User: The target is the ribonuclease P protein component from the Terrabacteria group, and the binder is a nanobody.
Target sequence: MNRKYSLKKNRDIEKLIQAKHSVGNKYYAIYYQSGDLKIAVSPSRKIKSAVARNYEKRVAKEILRPLLPNLSGITMLLIIKNTVQELSFIEKKDQIEFLIKKIIKEKK
Starting binder sequence: QVQLQESGGGLVQAGGSLRLSCAASGRDSDLLDMGWFRQAPGKEREFVAAIYSLSGDTKYVDSVKGRFTISRDNSKNTVYLEMNSLKPEDTAVYYCGAAWNPTSSYLSLSKIEYWGQGTQVTVSS

Predicted complex (target, then binder):
Amino acid sequence: MNRKYSLKKNRDIEKLIQAKHSVGNKYYAIYYQSGDLKIAVSPSRKIKSAVARNYEKRVAKEILRPLLPNLSGITMLLIIKNTVQELSFIEKKDQIEFLIKKIIKEKK
Amino acid sequence: QVQLQESGGGLVQAGGSLRLSCAASGRDSDLLDMGWFRQAPGKEREFVAAIYSLSGDTKYVDSVKGRFTISRDNSKNTVYLEMNSLKPEDTAVYYCGAAWNPTSSYLSLSKIEYWGQGTQVTVSS
Repeated sequence: MNRKYSLKKNRDIEKLIQAKHSVGNKYYAIYYQSGDLKIAVSPSRKIKSAVARNYEKRVAKEILRPLLPNLSGITMLLIIKNTVQELSFIEKKDQIEFLIKKIIKEKK
Repeated sequence: QVQLQESGGGLVQAGGSLRLSCAASGRDSDLLDMGWFRQAPGKEREFVAAIYSLSGDTKYVDSVKGRFTISRDNSKNTVYLEMNSLKPEDTAVYYCGAAWNPTSSYLSLSKIEYWGQGTQVTVSS
């Protein structure tokens, strides 16, 4: 993912969580609001291994990267739940894309 | 409501080519994942190819890889299936299918929410 799209400041992440715009399922949650295109990806602490957390973060970022043209005007935080460890890459892609479709529909 | 309209089927000699089109209409239909399926006489409907709306990723059944190409024109909200090097075993009714929320590696039959009417493709020897 291009570094210019990374959401880095804790204060900004906390504002997203408080903004009350979210979508989610068993595997992921996305908090979002209008703003510059900025993205944070945060794995759940319930994923015990640091290697597993880094892997899931990397996978989610790879899935999001081709979707960025659809996300202009959105600042978001993607939360990775521990249940993703039961999913294949394609299943993770499907789950993330479905949530992104919900966000795009809500903006229309 | 979402509607799918196929076109482009017909009769062609083995080794020939056809281009199928599926025009989608309805609210938010640009967000549908779409694909082509086919049903030969006496057989069950089978997956042929899919294209995912946001990523543009494509998938194909092995028997058509290298011969068929799925593509999408977002300005027309239309999906195409370019079929080259056609064989008699490609003879079938070809259906356009679409879904909001596919799961697994294919756009599976059980997840299709909208179907077109089908278009006949006949490949003669």
The structures here are computed, and so are the binding outcomes: no measured affinity supports any of them. What's the effect of L54N on binding to the target?

Advisor: Negative, and by a large predicted margin. Residues are numbered straight along each chain, not by an antibody scheme. L54 sits in CDR2 and packs against the target's L67, I100, K101 and I104. With N54, the model finds no placement it can trust. A likely reason is that a polar amide is a poor replacement for a greasy side chain in a largely greasy patch. The parent sequence keeps L54.

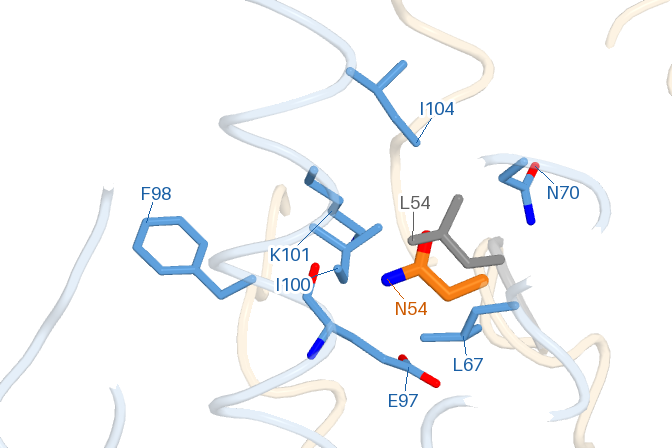
L54N laid onto the parent's pose, with the old side chain gray, the new one orange and target residues including L67, I100, K101 and I104 blue. Only one of the repeated predictions is pictured each time, with dashes for its possible hydrogen bonds; a bond that most other predictions lack is treated as absent in the text.

User: Is binding to the target worse or better with D57S?

Advisor: Worse, according to the prediction. D57, also in CDR2, forms a salt bridge with the target's K93. S57 makes no lasting contact with the target. Serine carries no charge, so it probably cannot replace that attraction to lysine. D57 stays in the parent sequence.

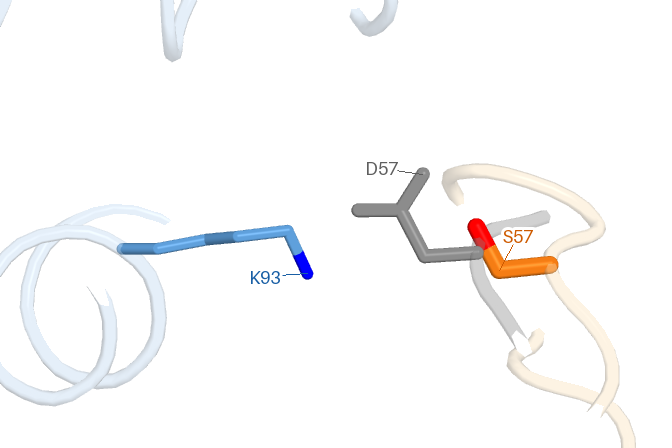
D57S beside the target's K93.

User: I only have budget for variants that improve binding. Does the L31V + N101V mutant qualify?

Advisor: It doesn't; predicted binding drops sharply. In CDR1, L31 packs on the target's I104 and K105, and its backbone hydrogen-bonds to K101. In CDR3, N101 packs on F98. The mutant has no reliable modelled pose, so neither valine's contacts can be read. Valine's smaller side chain may fill the L31 site less well, but the two substitutions were made together and the blame can't be divided. Neither is kept.

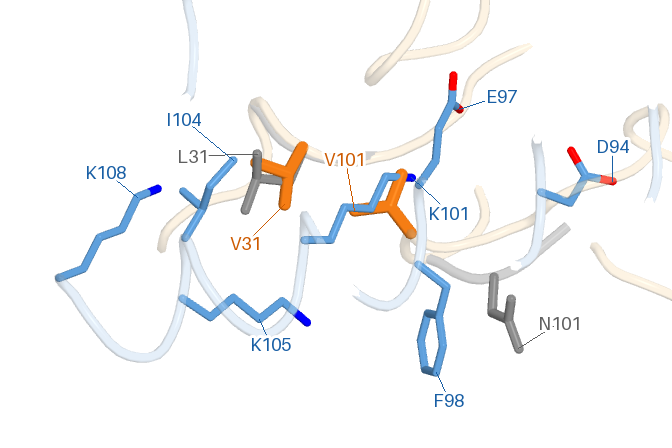
L31V and N101V laid onto the parent's pose, near the target's F98, K101, I104 and K105.

User: How does the S55V mutant stack up against the parent sequence on binding?

Advisor: Roughly level, by prediction. S55 in CDR2 only grazes the target's L67, K93 and E97, whereas V55 packs on P66 and L67. Its neighbour L54 gains packing on E97 but loses it on I104. The new greasy contact may simply be offset by that loss. The parent sequence keeps S55.

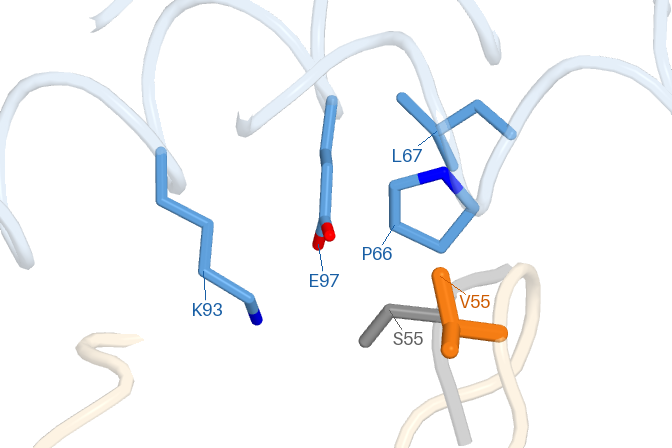
S55V near the target's P66, L67, K93 and E97.

User: Would it be possible for you to tell me how binding shifts, if at all, with D57F?

Advisor: It doesn't shift noticeably in the prediction. D57's salt bridge with the target's K93 gives way to F57 packing on the same lysine. Unlike serine at this position, phenylalanine still engages K93, which may be why this substitution costs so little. It brings no gain either, so D57 remains.

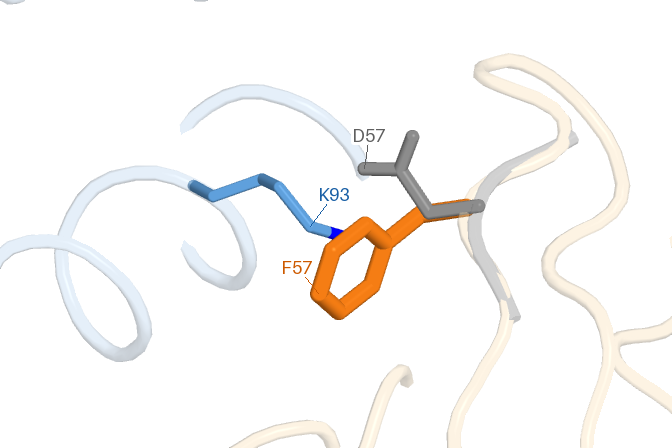
D57F beside the target's K93.

User: What's the effect of L31F + S105T on binding?

Advisor: Negative, with a large predicted loss. L31 holds the target's K101 through its backbone and packs on I104 and K105; S105, in CDR3, has no steady contact to lose. The mutant yields no dependable pose. Phenylalanine's extra bulk may suit the L31 site badly, though the pairing with S105T leaves that unproven. Both original residues stay.

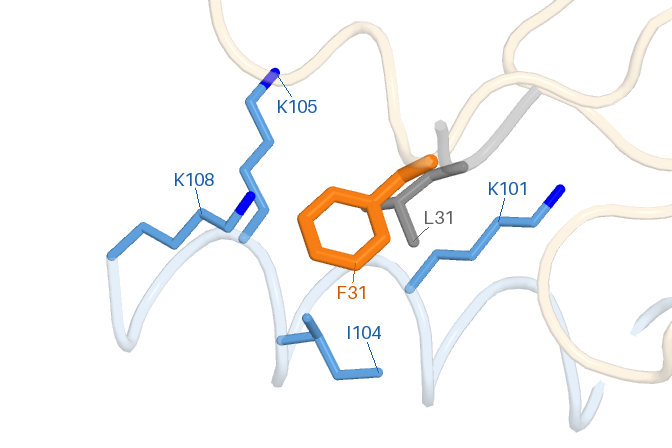
L31F near the target's K101, I104, K105 and K108.

User: Is binding worse or better with D28E + Y52S + L54F?

Advisor: Much worse, as predicted. D28 in CDR1 packs on the target's K105 and bridges to K108, Y52 in CDR2 only skims K93, D94 and E97, and L54 fills its mostly greasy patch. No trustworthy pose emerges for the mutant. Glutamate keeps the negative charge and phenylalanine stays greasy, so size may matter at one or both sites, but the trial can't say which. The parent sequence is unchanged.

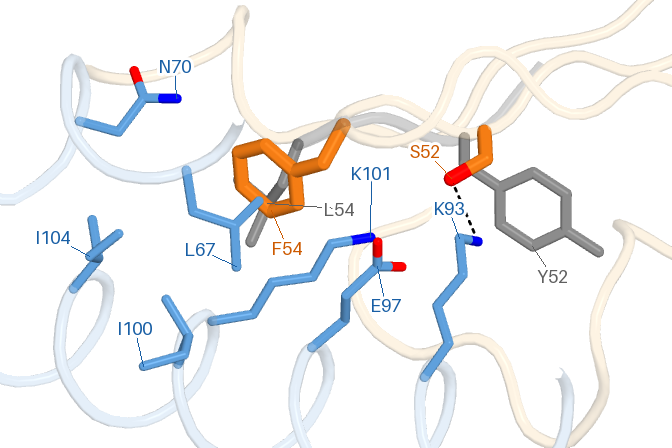
L54F and Y52S near target residues including L67, K93, E97, K101 and I104.

User: Does D28S + L54H + A99Q qualify as an improvement?

Advisor: It doesn't; predicted binding falls a long way. D28 loses its negative charge opposite the target's K105 and K108, and L54 becomes a more polar histidine. A99, in CDR3, had no steady contact to begin with. The pose is again unreliable. Lost charge and lost greasy character are both plausible causes, and they can't be separated here. None of the three is carried forward.

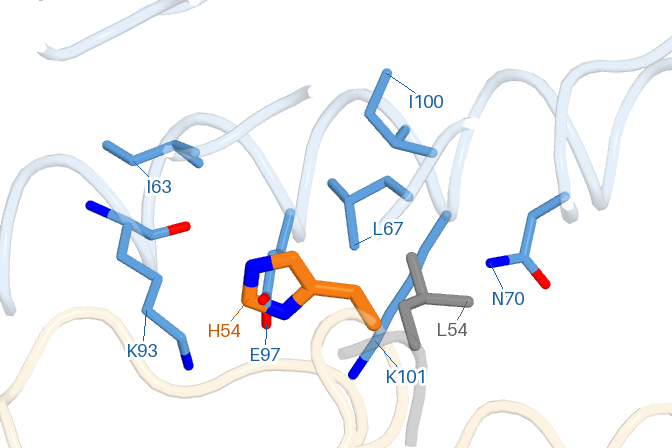
L54H laid onto the parent's pose, near target residues including L67, N70, K93, E97 and K101.

User: How does the L32F + Y106S mutant compare with the parent sequence?

Advisor: About level, by prediction. L32 in CDR1 and Y106 in CDR3 have no steady contact with the target, and neither do their replacements. Elsewhere, D28 gains a salt bridge with K105 and W100 packs on K101, while L54 loses its packing on L67. Substitutions away from the contact surface would be expected to matter little. Neither is adopted.

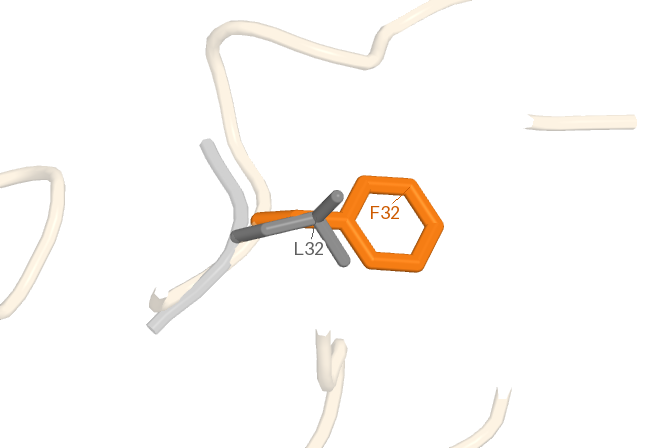
L32F, with no target residue close enough to be drawn.

User: How does binding shift, if at all, with Y52V + S104I?

Advisor: No real shift is predicted. V52 only brushes the target's E97, a slight contact like the one it replaces. In CDR3, S104's backbone hydrogen bond to D94 survives in I104, which also packs on I90. L54 loses its packing on L67, which may cancel that gain. Y52 and S104 both stay.

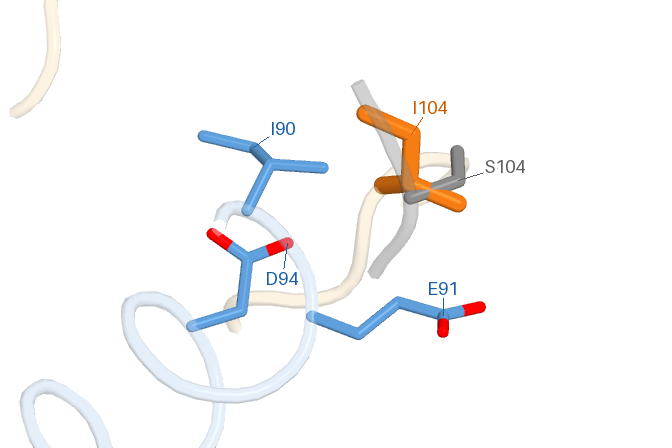
S104I near the target's I90, E91 and D94.

User: What does Y52G + N101S + Y106S do to binding?

Advisor: Positive: binding is predicted to improve, and all three substitutions enter the parent sequence. G52 makes no steady contact, S101 touches the target's F98 and K101 only lightly where N101 packed on F98, and S106 is as contact-free as Y106 was. The one listed gain is a hydrogen bond from S53 to K101. That may help, but the contacts don't fully explain the result, and no single substitution can claim it.

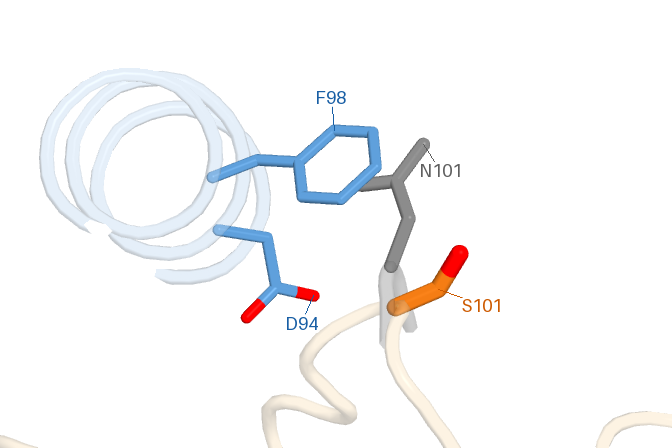
N101S near the target's D94 and F98.

User: Worse or better with D33I + S104T?

Advisor: Far worse, in the prediction. D33 in CDR1 forms a salt bridge with the target's K101, despite lying near the like-charged E97. S104 now hydrogen-bonds to D94 through its side chain as well as its backbone. The mutant has no pose worth trusting. Isoleucine has no charge to pair with K101, a plausible cause, but S104T may contribute. The parent sequence retains D33 and S104.

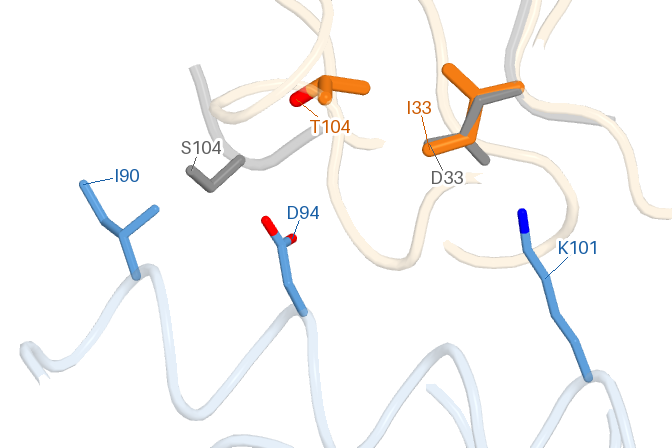
S104T and D33I laid onto the parent's pose, near the target's I90, D94 and K101.

User: Does L32F + L54I + S104D make the cut for better binding?

Advisor: It doesn't; a large loss is predicted. L32 now just touches the target's K101, L54 packs on N70, I100, K101 and I104, and S104 bonds to D94. The mutant's pose can't be relied on. Placing D104 near D94 sets two negative charges close together, which probably hurts, although L54I could also be responsible. Nothing carries over.

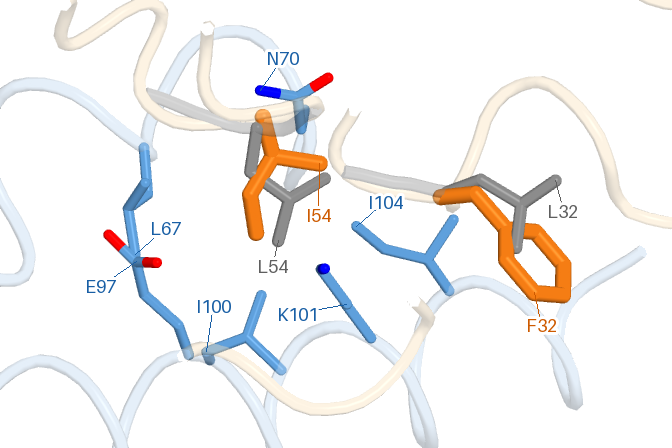
L54I and L32F near target residues including L67, N70, I100, K101 and I104.

User: And W100F against the parent sequence?

Advisor: Ahead of it, by prediction, so F100 joins the parent sequence. W100 in CDR3 offers only a backbone hydrogen bond to the target's K101. F100 keeps that bond and packs on F98, K101, K102 and K105. D28 also gains a salt bridge with K105, S55 a hydrogen bond to K93, and S105 packing on E91. The smaller aromatic ring probably fits better here, and as the only substitution made, it earns the credit.

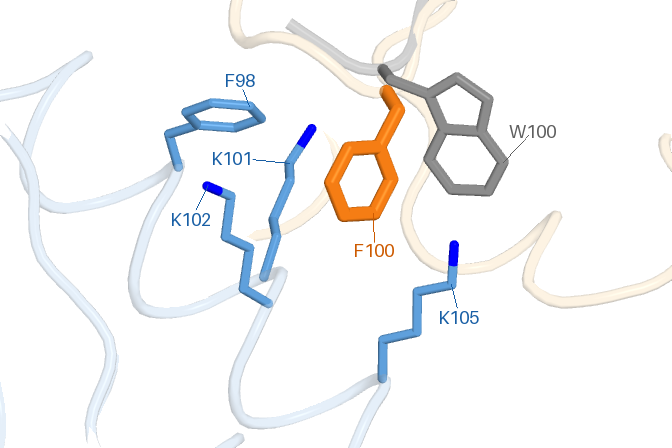
W100F near the target's F98, K101, K102 and K105.

User: How does binding shift with L31I + S101F + S104Y?

Advisor: Sharply downward, by prediction. I31 keeps the backbone bond to the target's K101 but loses the packing on I104 and K105. F101 merely grazes K101, and Y104 gives up S104's backbone bond to D94 and its packing on I90. The S55 bond to K93 and S105's packing on E91 vanish too. Losses this widespread fit the result, but can't be assigned to one substitution. All three are dropped.

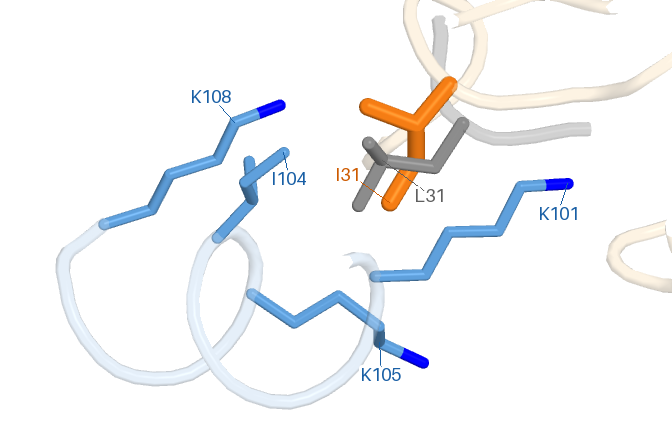
L31I near the target's K101, I104, K105 and K108.

User: What's the effect of L32Y + S101Y?

Advisor: Positive, by prediction, and both tyrosines enter the parent sequence. Y101 packs on the target's D94 and F98 and hydrogen-bonds to Q95, where S101 made only light contact. T103 now packs on D94 and bonds to it through backbone and side chain. In exchange, S53 loses its bond to K101, S55 its bond to K93, and F100 its packing on K105. Y32 has no steady contact, so Y101 is the likelier source of the gain, though the two weren't tested apart.

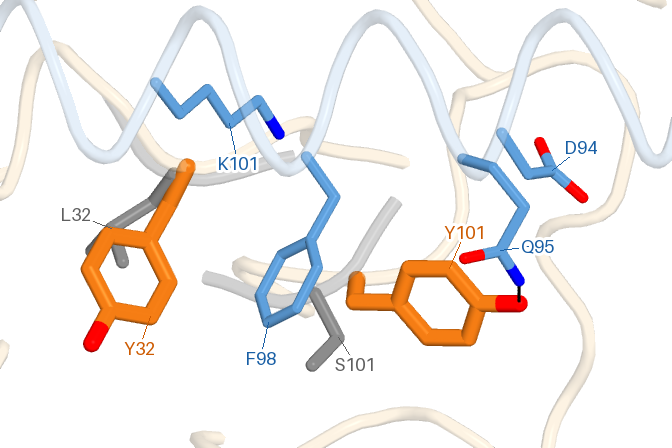
S101Y and L32Y near the target's D94, Q95, F98 and K101.

User: Is binding worse or better with D28A + P102F?

Advisor: Much worse, by prediction. A28 loses the salt bridges to the target's K105 and K108 and hardly meets K105. F102 loses P102's packing on D94. T103's hydrogen bonds to D94 disappear, and Y101 bonds to D94 instead of Q95. S53's bond to K101 and F100's packing on K105 return, but evidently don't compensate. Losing the charge at D28 probably hurts, with P102F a possible partner in the damage. The parent sequence stands.

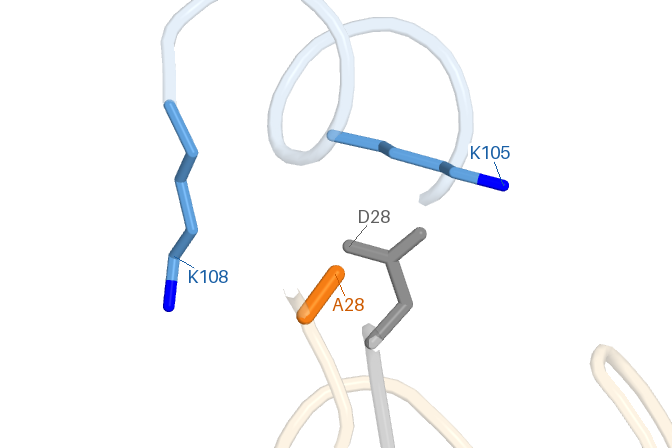
D28A near the target's K105 and K108.

User: Which sequence is the overall best, then?

Advisor: The one carrying L32Y, Y52G, W100F, N101Y and Y106S, predicted to bind far better than the start.
Final binder sequence: QVQLQESGGGLVQAGGSLRLSCAASGRDSDLYDMGWFRQAPGKEREFVAAIGSLSGDTKYVDSVKGRFTISRDNSKNTVYLEMNSLKPEDTAVYYCGAAFYPTSSSLSLSKIEYWGQGTQVTVSS

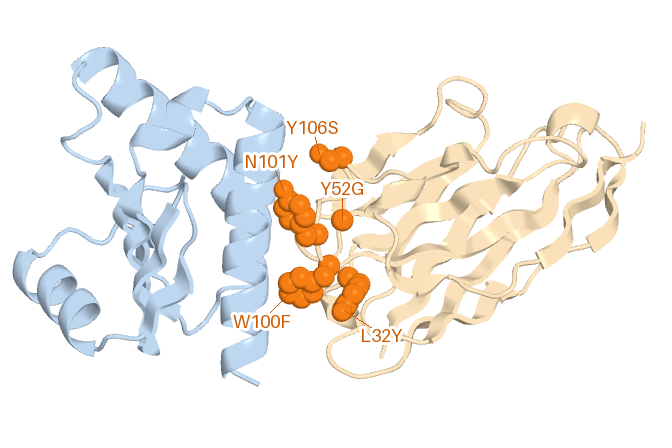
The whole final complex, with the target pale blue, the binder pale orange and the side chains that differ from the start shown as orange spheres.

User: What does this target want from a binder?

Advisor: The predictions favor negative charge facing its lysines: D28 and D30 toward K105 and K108, D33 toward K101, and D57 toward K93. D57 is the best tested: serine weakens binding, while phenylalanine, which still packs on K93, holds level. Replacements at D28 and D33 failed only alongside other substitutions, and D30 was never varied.

They also favor leucine at 54, against N70 and I104. Asparagine alone fails badly there, and phenylalanine, histidine and isoleucine appear only in failing combinations. Leucine at 31 looks similarly hard to replace, though it was never tested alone.

In CDR3, phenylalanine at 100 is the clearest gain. Tyrosine at 101 looks favorable beside D94, Q95 and F98, while phenylalanine there appeared only in a failing mutant. Near D94, hydrogen-bonding residues such as T103 seem useful, and added negative charge at 104 looks risky. Avoid polar replacements at 54, and be wary of removing the aspartates that face lysines. Positions with little contact, such as 32 and 106, look more tolerant.